User: The target is a WbuC family cupin fold metalloprotein from Desulfonatronum: MTTQTTLTRLSPLATISGHVRFQAIGRRMLEQKAVDATRNPRLREMHILHEGDHDPLHRMLNALQPGTYARPHRHLDPPKSEGFVILRGAAGIVLFEERGAEILEEYILLSQARGELIADVRPGVWHTILALEPDTVLYEVKPGPYSPVTDKDFAPWTPDAGSDGAADYIRGLERRFRIACGLNGGAGR

The starting minibinder is: MKKYNLTDEQIEEFLKTYKEISPKDSTPSRKTAIRMINIYLNLADDLDFKDTSDKSIVLWWQY

Predicted structure:
Amino acid sequence: MTTQTTLTRLSPLATISGHVRFQAIGRRMLEQKAVDATRNPRLREMHILHEGDHDPLHRMLNALQPGTYARPHRHLDPPKSEGFVILRGAAGIVLFEERGAEILEEYILLSQARGELIADVRPGVWHTILALEPDTVLYEVKPGPYSPVTDKDFAPWTPDAGSDGAADYIRGLERRFRIACGLNGGAGR
Amino acid sequence: MKKYNLTDEQIEEFLKTYKEISPKDSTPSRKTAIRMINIYLNLADDLDFKDTSDKSIVLWWQY
């Protein structure tokens, strides 16, 4: 096999590969992306497998460390489903529903160790992702194209990324997730 | 972690760009904007990543 994956820095959050005919991803790449996520102040880093924003099918690795904050969001314009496959560690997918003045939360645990492997989120559902173990890596798929103006609606009840309140918010959300799913600082079920 | 001395004009230009890219979102406070810019600039320096335009900073926080 002679395939070579060349990594190019796309942004301070993501690398991208040059395409020849295919790309094959092994454990070593997942480990490297997890290390990269640790050094990133957002505590996550991605690797883009699609050809760019215009690609009709976006595929990426998303490495996450505990404490990462992806502001809760939805994909509605255009509507996009999103698939998540846990490749390493454990992640929590949180879904939100507005019920009058309340925000209801639903929790989906993904864990390599527990064999809970895939979550699929319908278009327009408010959601976010938590890293529940160090060195967590997801494979994510969604339709393209990407437009920064329309890609995400951010959930207005949540703090801006980078604001003072973001760390407290994500800590609280993780605590609620762990309680609801019977997880704690290391015991789980 | 280096703290960059940002002028009022630099902060105002960043917030203008933020609004252009994220017209549906509230515009961040001045304090949050300063933090967003500083975090990005330090990371870009560590990575030797040259694009430090306001657009790249906003897109980084939103992606």
């Amino acid at each position: 096999m002679t395939t070579q994956t060349t990594l190019t820095r796309l942004s301070p959050l993501a690398t991208i590969s040059g395409h020849v005919r295919f790309q094959a991803i092994g454990r070593r790449m997942l480990e490297q992306k997890a290390v990269d996520a640790t050094r990133n102040p957002r505590l996550r880093e991605m690797h883009i497998l699609h050809e760019g924003d215009h690609d009709p099918l976006h595929r990426m690795l998303n490495a996450l460390q505990p404490g990462t904050y992806a502001r809760p969001h939805r994909h509605l314009d255009p509507p996009k489903s999103e698939g998540f496959v846990i490749l390493r560690g454990a992640a929590g997918i949180v879904l939100f529903e507005e019920r009058g003045a309340e925000i209801l939360e639903e929790y989906i645990l993904l864990s390599q160790a527990r064999g809970e492997l895939i979550a699929d989120v319908r278009p327009g559902v408010w959601h976010t992702i938590l890293a529940l173990e160090p060195d967590t890596v997801l494979y994510e798929v969604k339709p393209g194209p990407y437009s920064p103006v329309t890609d995400k609606d951010f959930a207005p009840w949540t703090p801006d990324a980078g604001s003072d309140g973001a760390a407290d918010y994500i800590r609280g959300l993780e605590r609620r997730f762990r309680i609801a799913c019977g997880l704690n600082g290391g015991a789980g079920r | 972690m280096k703290k960059y001395n940002l002028t009022d004009e630099q902060i105002e230009e960043f917030l203008k760009t933020y609004k252009e890219i994220s017209p549906k979102d509230s515009t961040p406070s001045r304090k949050t904007a300063i933090r967003m810019i500083n975090i990005y600039l330090n990371l870009a320096d560590d990575l030797d990543f040259k694009d430090t335009s306001d657009k790249s900073i906003v897109l980084w926080w939103q992606y």

Where do they meet?

Model: The binder covers the target's R9 to L13 and P41 to R44, and reaches loops bearing V149, F154 and the acidic D153 and D164. All structures here, and every verdict on whether a replacement aids binding, are computed rather than measured.

User: What comes of L to D at position 47 and W to I at position 61? Binder L47 touches target R9 and P12; binder W61 meets target R42, A161 and G162.

Model: The pair ranks far worse, with no reliable pose. Lost hydrophobic packing is a plausible cause. The starting design remains the template, the best so far, on which each step builds.

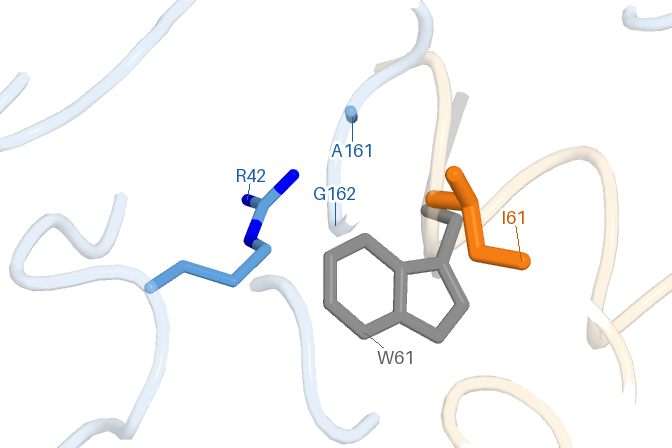
W to I at position 61 by target R42, A161 and G162, with old side chain gray, new orange and target blue. Only one of the repeated predictions is pictured each time, with dashes for its possible hydrogen bonds; the discussion ignores those that don't recur across predictions.

User: And R to Q at position 35 with M to W at position 36? The arginine bonds to target G162, S163 and D164; the methionine grazes A161.

Model: This is predicted to be harmful. The binder's placement becomes uncertain, perhaps because glutamine cannot form arginine's salt bridge, or because tryptophan crowds the loop.

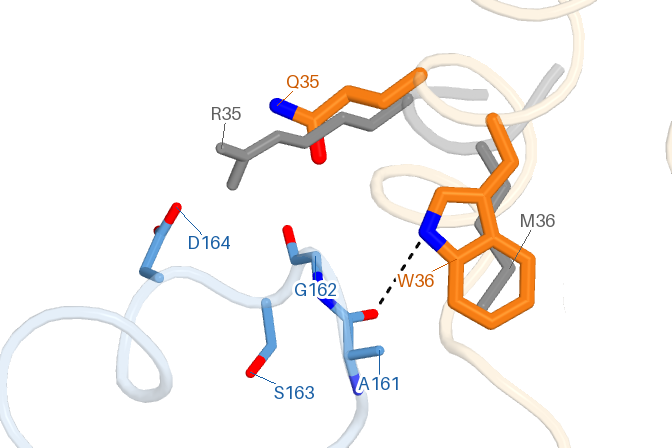
Binder Q35 and W36 replacements near target A161 to D164.

User: Next is Y to V at position 40, which rests on target P12, with W to Q at position 61, beside target R42.

Model: It is far inferior by the score. No dependable pose emerges; either aromatic ring may supply needed packing.

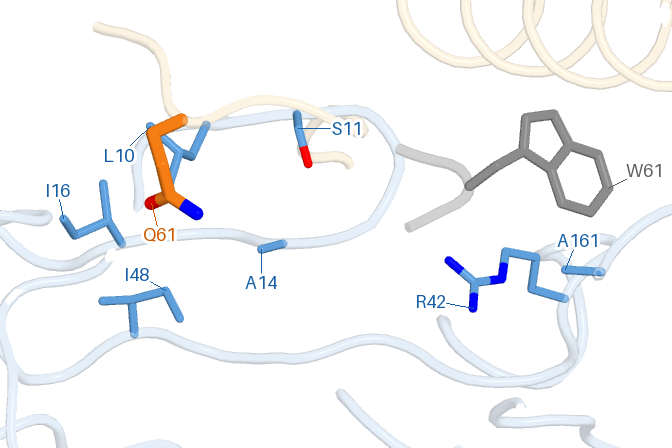
Binder Q61 replacement, overlaid on the earlier pose, near target R42 and A161.

User: What about Y to R at position 40 and L to V at position 43? Both touch target P12, and the leucine also P41.

Model: They rank much worse, leaving no trustworthy contacts to read. The prolines may suit nonpolar partners better than a charged one.

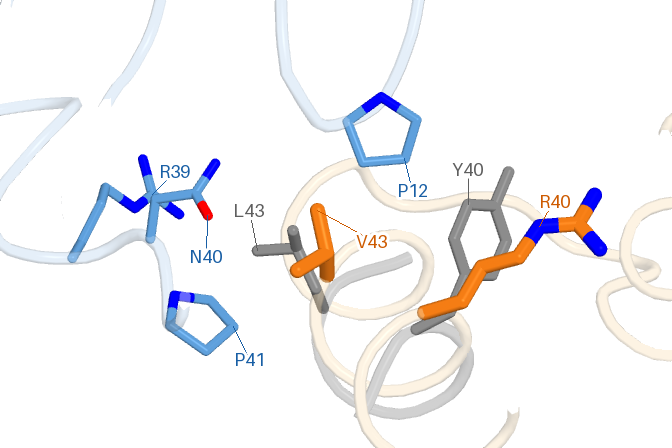
Binder R40 and V43 replacements, overlaid on the earlier pose, near target P12 and P41.

User: And M to K at position 36 with Y to A at position 63? The methionine brushes target A161; the tyrosine lies against L13, M46 and Y146.

Model: This ranks better and becomes the template. Lysine forms a salt bridge with target D160 and a hydrogen bond to A161's backbone. Alanine still touches target L13, and its backbone bonds to R42 and R44. Matching the acidic loop may help, as may a smaller terminal residue.

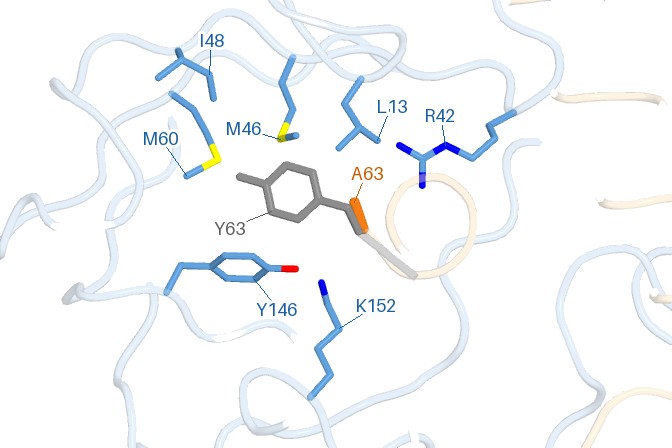
Y to A at position 63 near target L13, M46 and Y146.

User: How about L to V at position 43, on target P12 and P41, with Q to R at position 62, on target K152 and F154?

Model: The result is superior by the score, and both carry forward. Valine retains both prolines, while arginine keeps F154 and hydrogen bonds to the target backbone at P148, V149 and K152, a likely source of the gain. Valine's acceptance here casts suspicion on the earlier arginine at position 40.

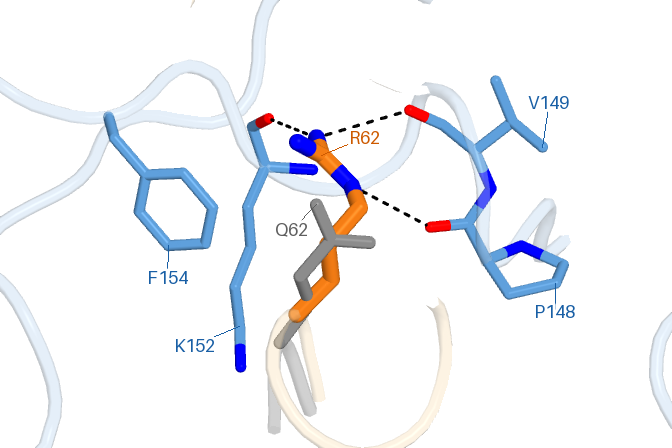
Q to R at position 62 near target P148, V149, K152 and F154.

User: Then K to R at position 24 and A to W at position 63? The lysine pairs with target D153; the alanine's backbone bonds to R42 and R44.

Model: Together they are predicted to be very harmful. Arginine keeps the salt bridge, and tryptophan reaches target L13, A14, M46, I48 and Y146 but loses the R44 bond. Its bulk may strain the fit, though either replacement could be responsible.

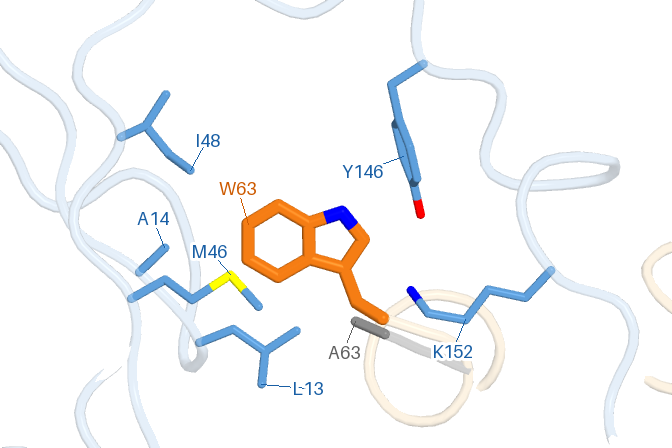
A to W at position 63 near target L13, M46 and Y146.

User: What of I to Y at position 21 and L to Q at position 59? Both contact target V149, and the leucine also P148.

Model: That step ranks worse. Tyrosine covers both residues, while glutamine holds only P148. Added polarity may suit this nonpolar patch poorly.

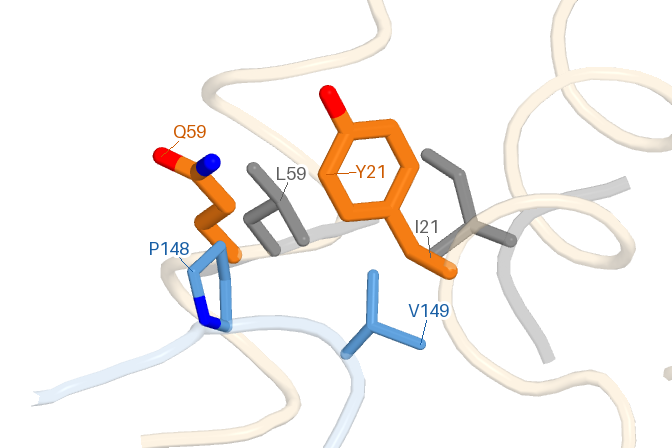
Binder Y21 and Q59 replacements near target P148 and V149.

User: And P to K at position 28 with D to E at position 46? The proline skims target D160; the aspartate has no lasting contact.

Model: The pair is predicted to be helpful and joins the template. Lysine finds no steady partner, and glutamate only grazes target R39. Elsewhere, binder T27 gains a hydrogen bond to target D160, and binder D25 meets target F154, while contacts with V149 thin out. The benefit may be indirect.

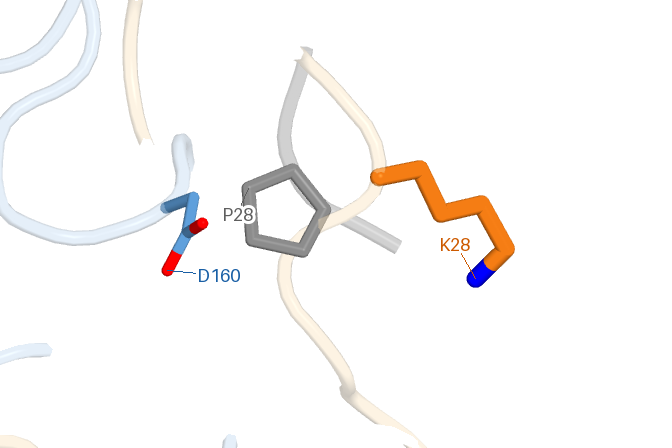
P to K at position 28 near target D160.

User: What about W to F at position 61 and A to F at position 63? Both meet target R42, and the tryptophan also A161.

Model: By the score this is far inferior, and no convincing pose remains. Phenylalanine may be too small at 61 or too large at 63.

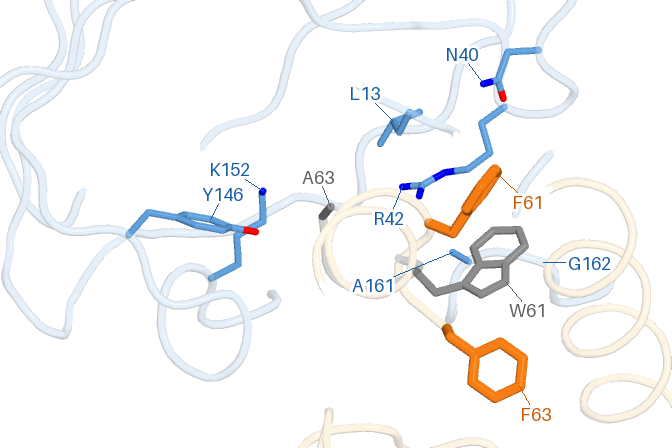
Binder F61 and F63 replacements, overlaid on the earlier pose, near target L13, R42 and A161.

User: Next, F to A at position 49 and R to A at position 62? The phenylalanine spans target R9 to P12; the arginine engages P148, V149, K152 and F154.

Model: This ranks far worse. The binder cannot be placed reliably, probably because alanine supplies neither the ring's packing nor arginine's hydrogen bonds.

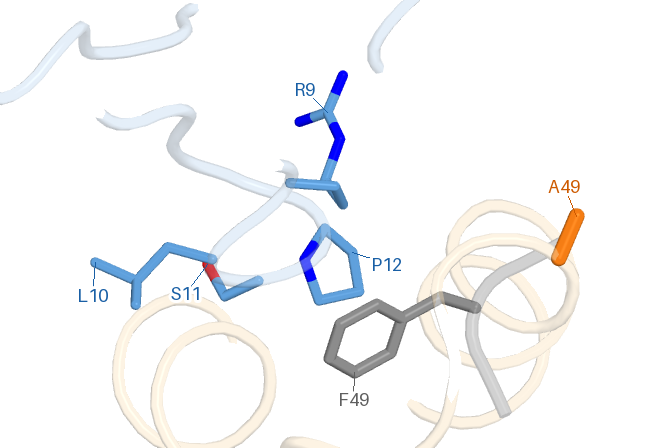
F to A at position 49, overlaid on the earlier pose, near target R9 to P12.

User: And K to R at position 24, paired with target D153, plus L to I at position 47, against target R9 and P12?

Model: They are predicted to be strongly harmful. Those contacts all survive, so they do not explain it. Arginine at 24 now features in two large drops, but never alone.

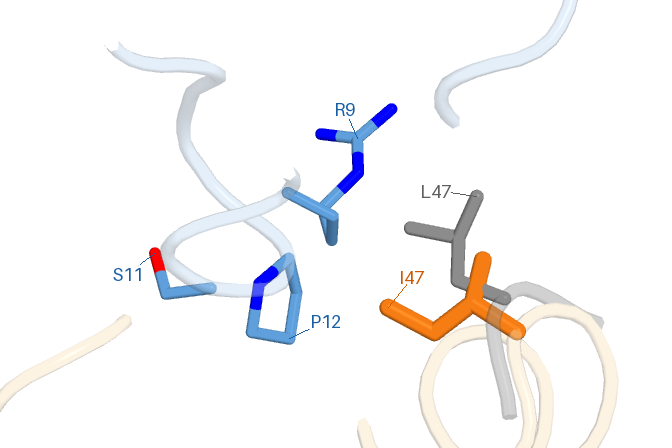
L to I at position 47 near target R9, S11 and P12.

User: How do K to M at position 36 and W to Y at position 61 fare? The lysine bonds to target D160 and A161; the tryptophan presses on R42 and A161.

Model: They rank worse. Methionine merely skims target A161 and G162, and tyrosine contacts those two but leaves R42. Binder K31 also loses its salt bridge to target D164, so weaker charge pairing probably contributes.

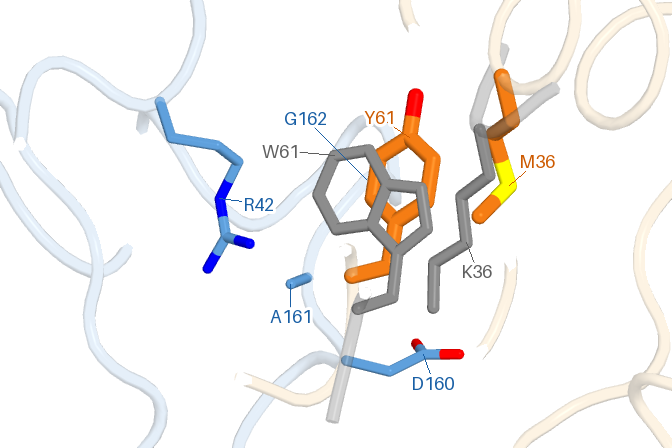
Binder M36 and Y61 replacements near target R42, D160 and A161.

User: What of K to Y at position 24, paired with target D153, and V to Y at position 43, on target P12 and P41?

Model: The variant is inferior by the score. Binder Y43 adds hydrogen bonds to target N40 and E45, but binder Y24 has no stable partner. The lost salt bridge may outweigh the additions.

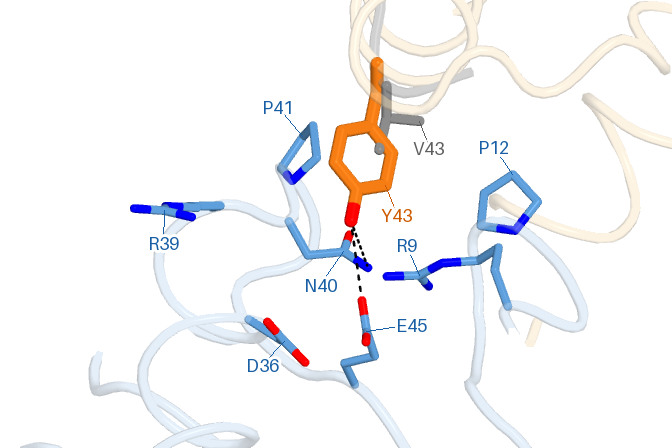
V to Y at position 43 near target P12, N40, P41 and E45.

User: And L to F at position 47, on target R9 and P12, with L to D at position 59, on target P148?

Model: This is predicted to be harmful. Both keep their partners, but binder F49 loses target R9 and L10. The new ring may displace it, and aspartate may be ill suited to a proline surface.

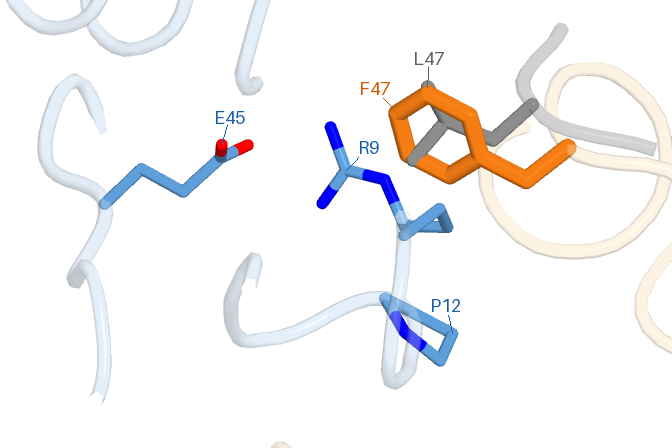
L to F at position 47 near target R9, P12 and E45.

User: What about R to I at position 35 and I to K at position 39? The arginine bonds to target G162 and D164; the isoleucine touches P41.

Model: The step ranks worse. Packing against target G162 and P41 persists, but arginine's hydrogen bond and salt bridge vanish, a likely cost.

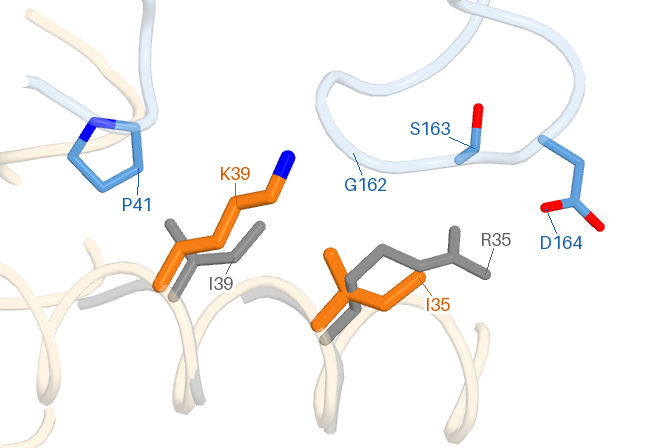
Binder I35 and K39 replacements near target P41, G162 and D164.

User: Which design ranks best overall?

Model: It ranks far better than the start and carries K28, K36, V43, E46, R62 and A63: MKKYNLTDEQIEEFLKTYKEISPKDSTKSRKTAIRKINIYLNVADELDFKDTSDKSIVLWWRA

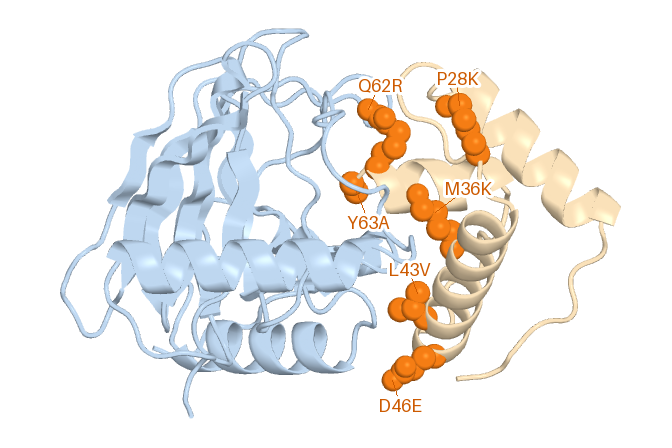
The final complex, with target pale blue, binder pale orange and changed side chains as orange spheres.

User: What does this target want from a binder?

Model: The predictions favor positive charges facing its aspartates: binder K24 at target D153, binder K36 at target D160, and binder K31 and R35 at target D164. They also favor arginine at 62, bonding to the target backbone around V149.

Around target P12, P41 and R42, they favor nonpolar and aromatic packing from binder I39, Y40, V43, L47, F49, W60 and W61, alongside leucine at 59 and a small residue at 63.

They disfavor removing those salt bridges, replacing binder W61, placing charges against the prolines, and possibly arginine at 24. Extra contacts alone do not ensure a better rank. Because replacements come in pairs, each single-position preference remains an inference.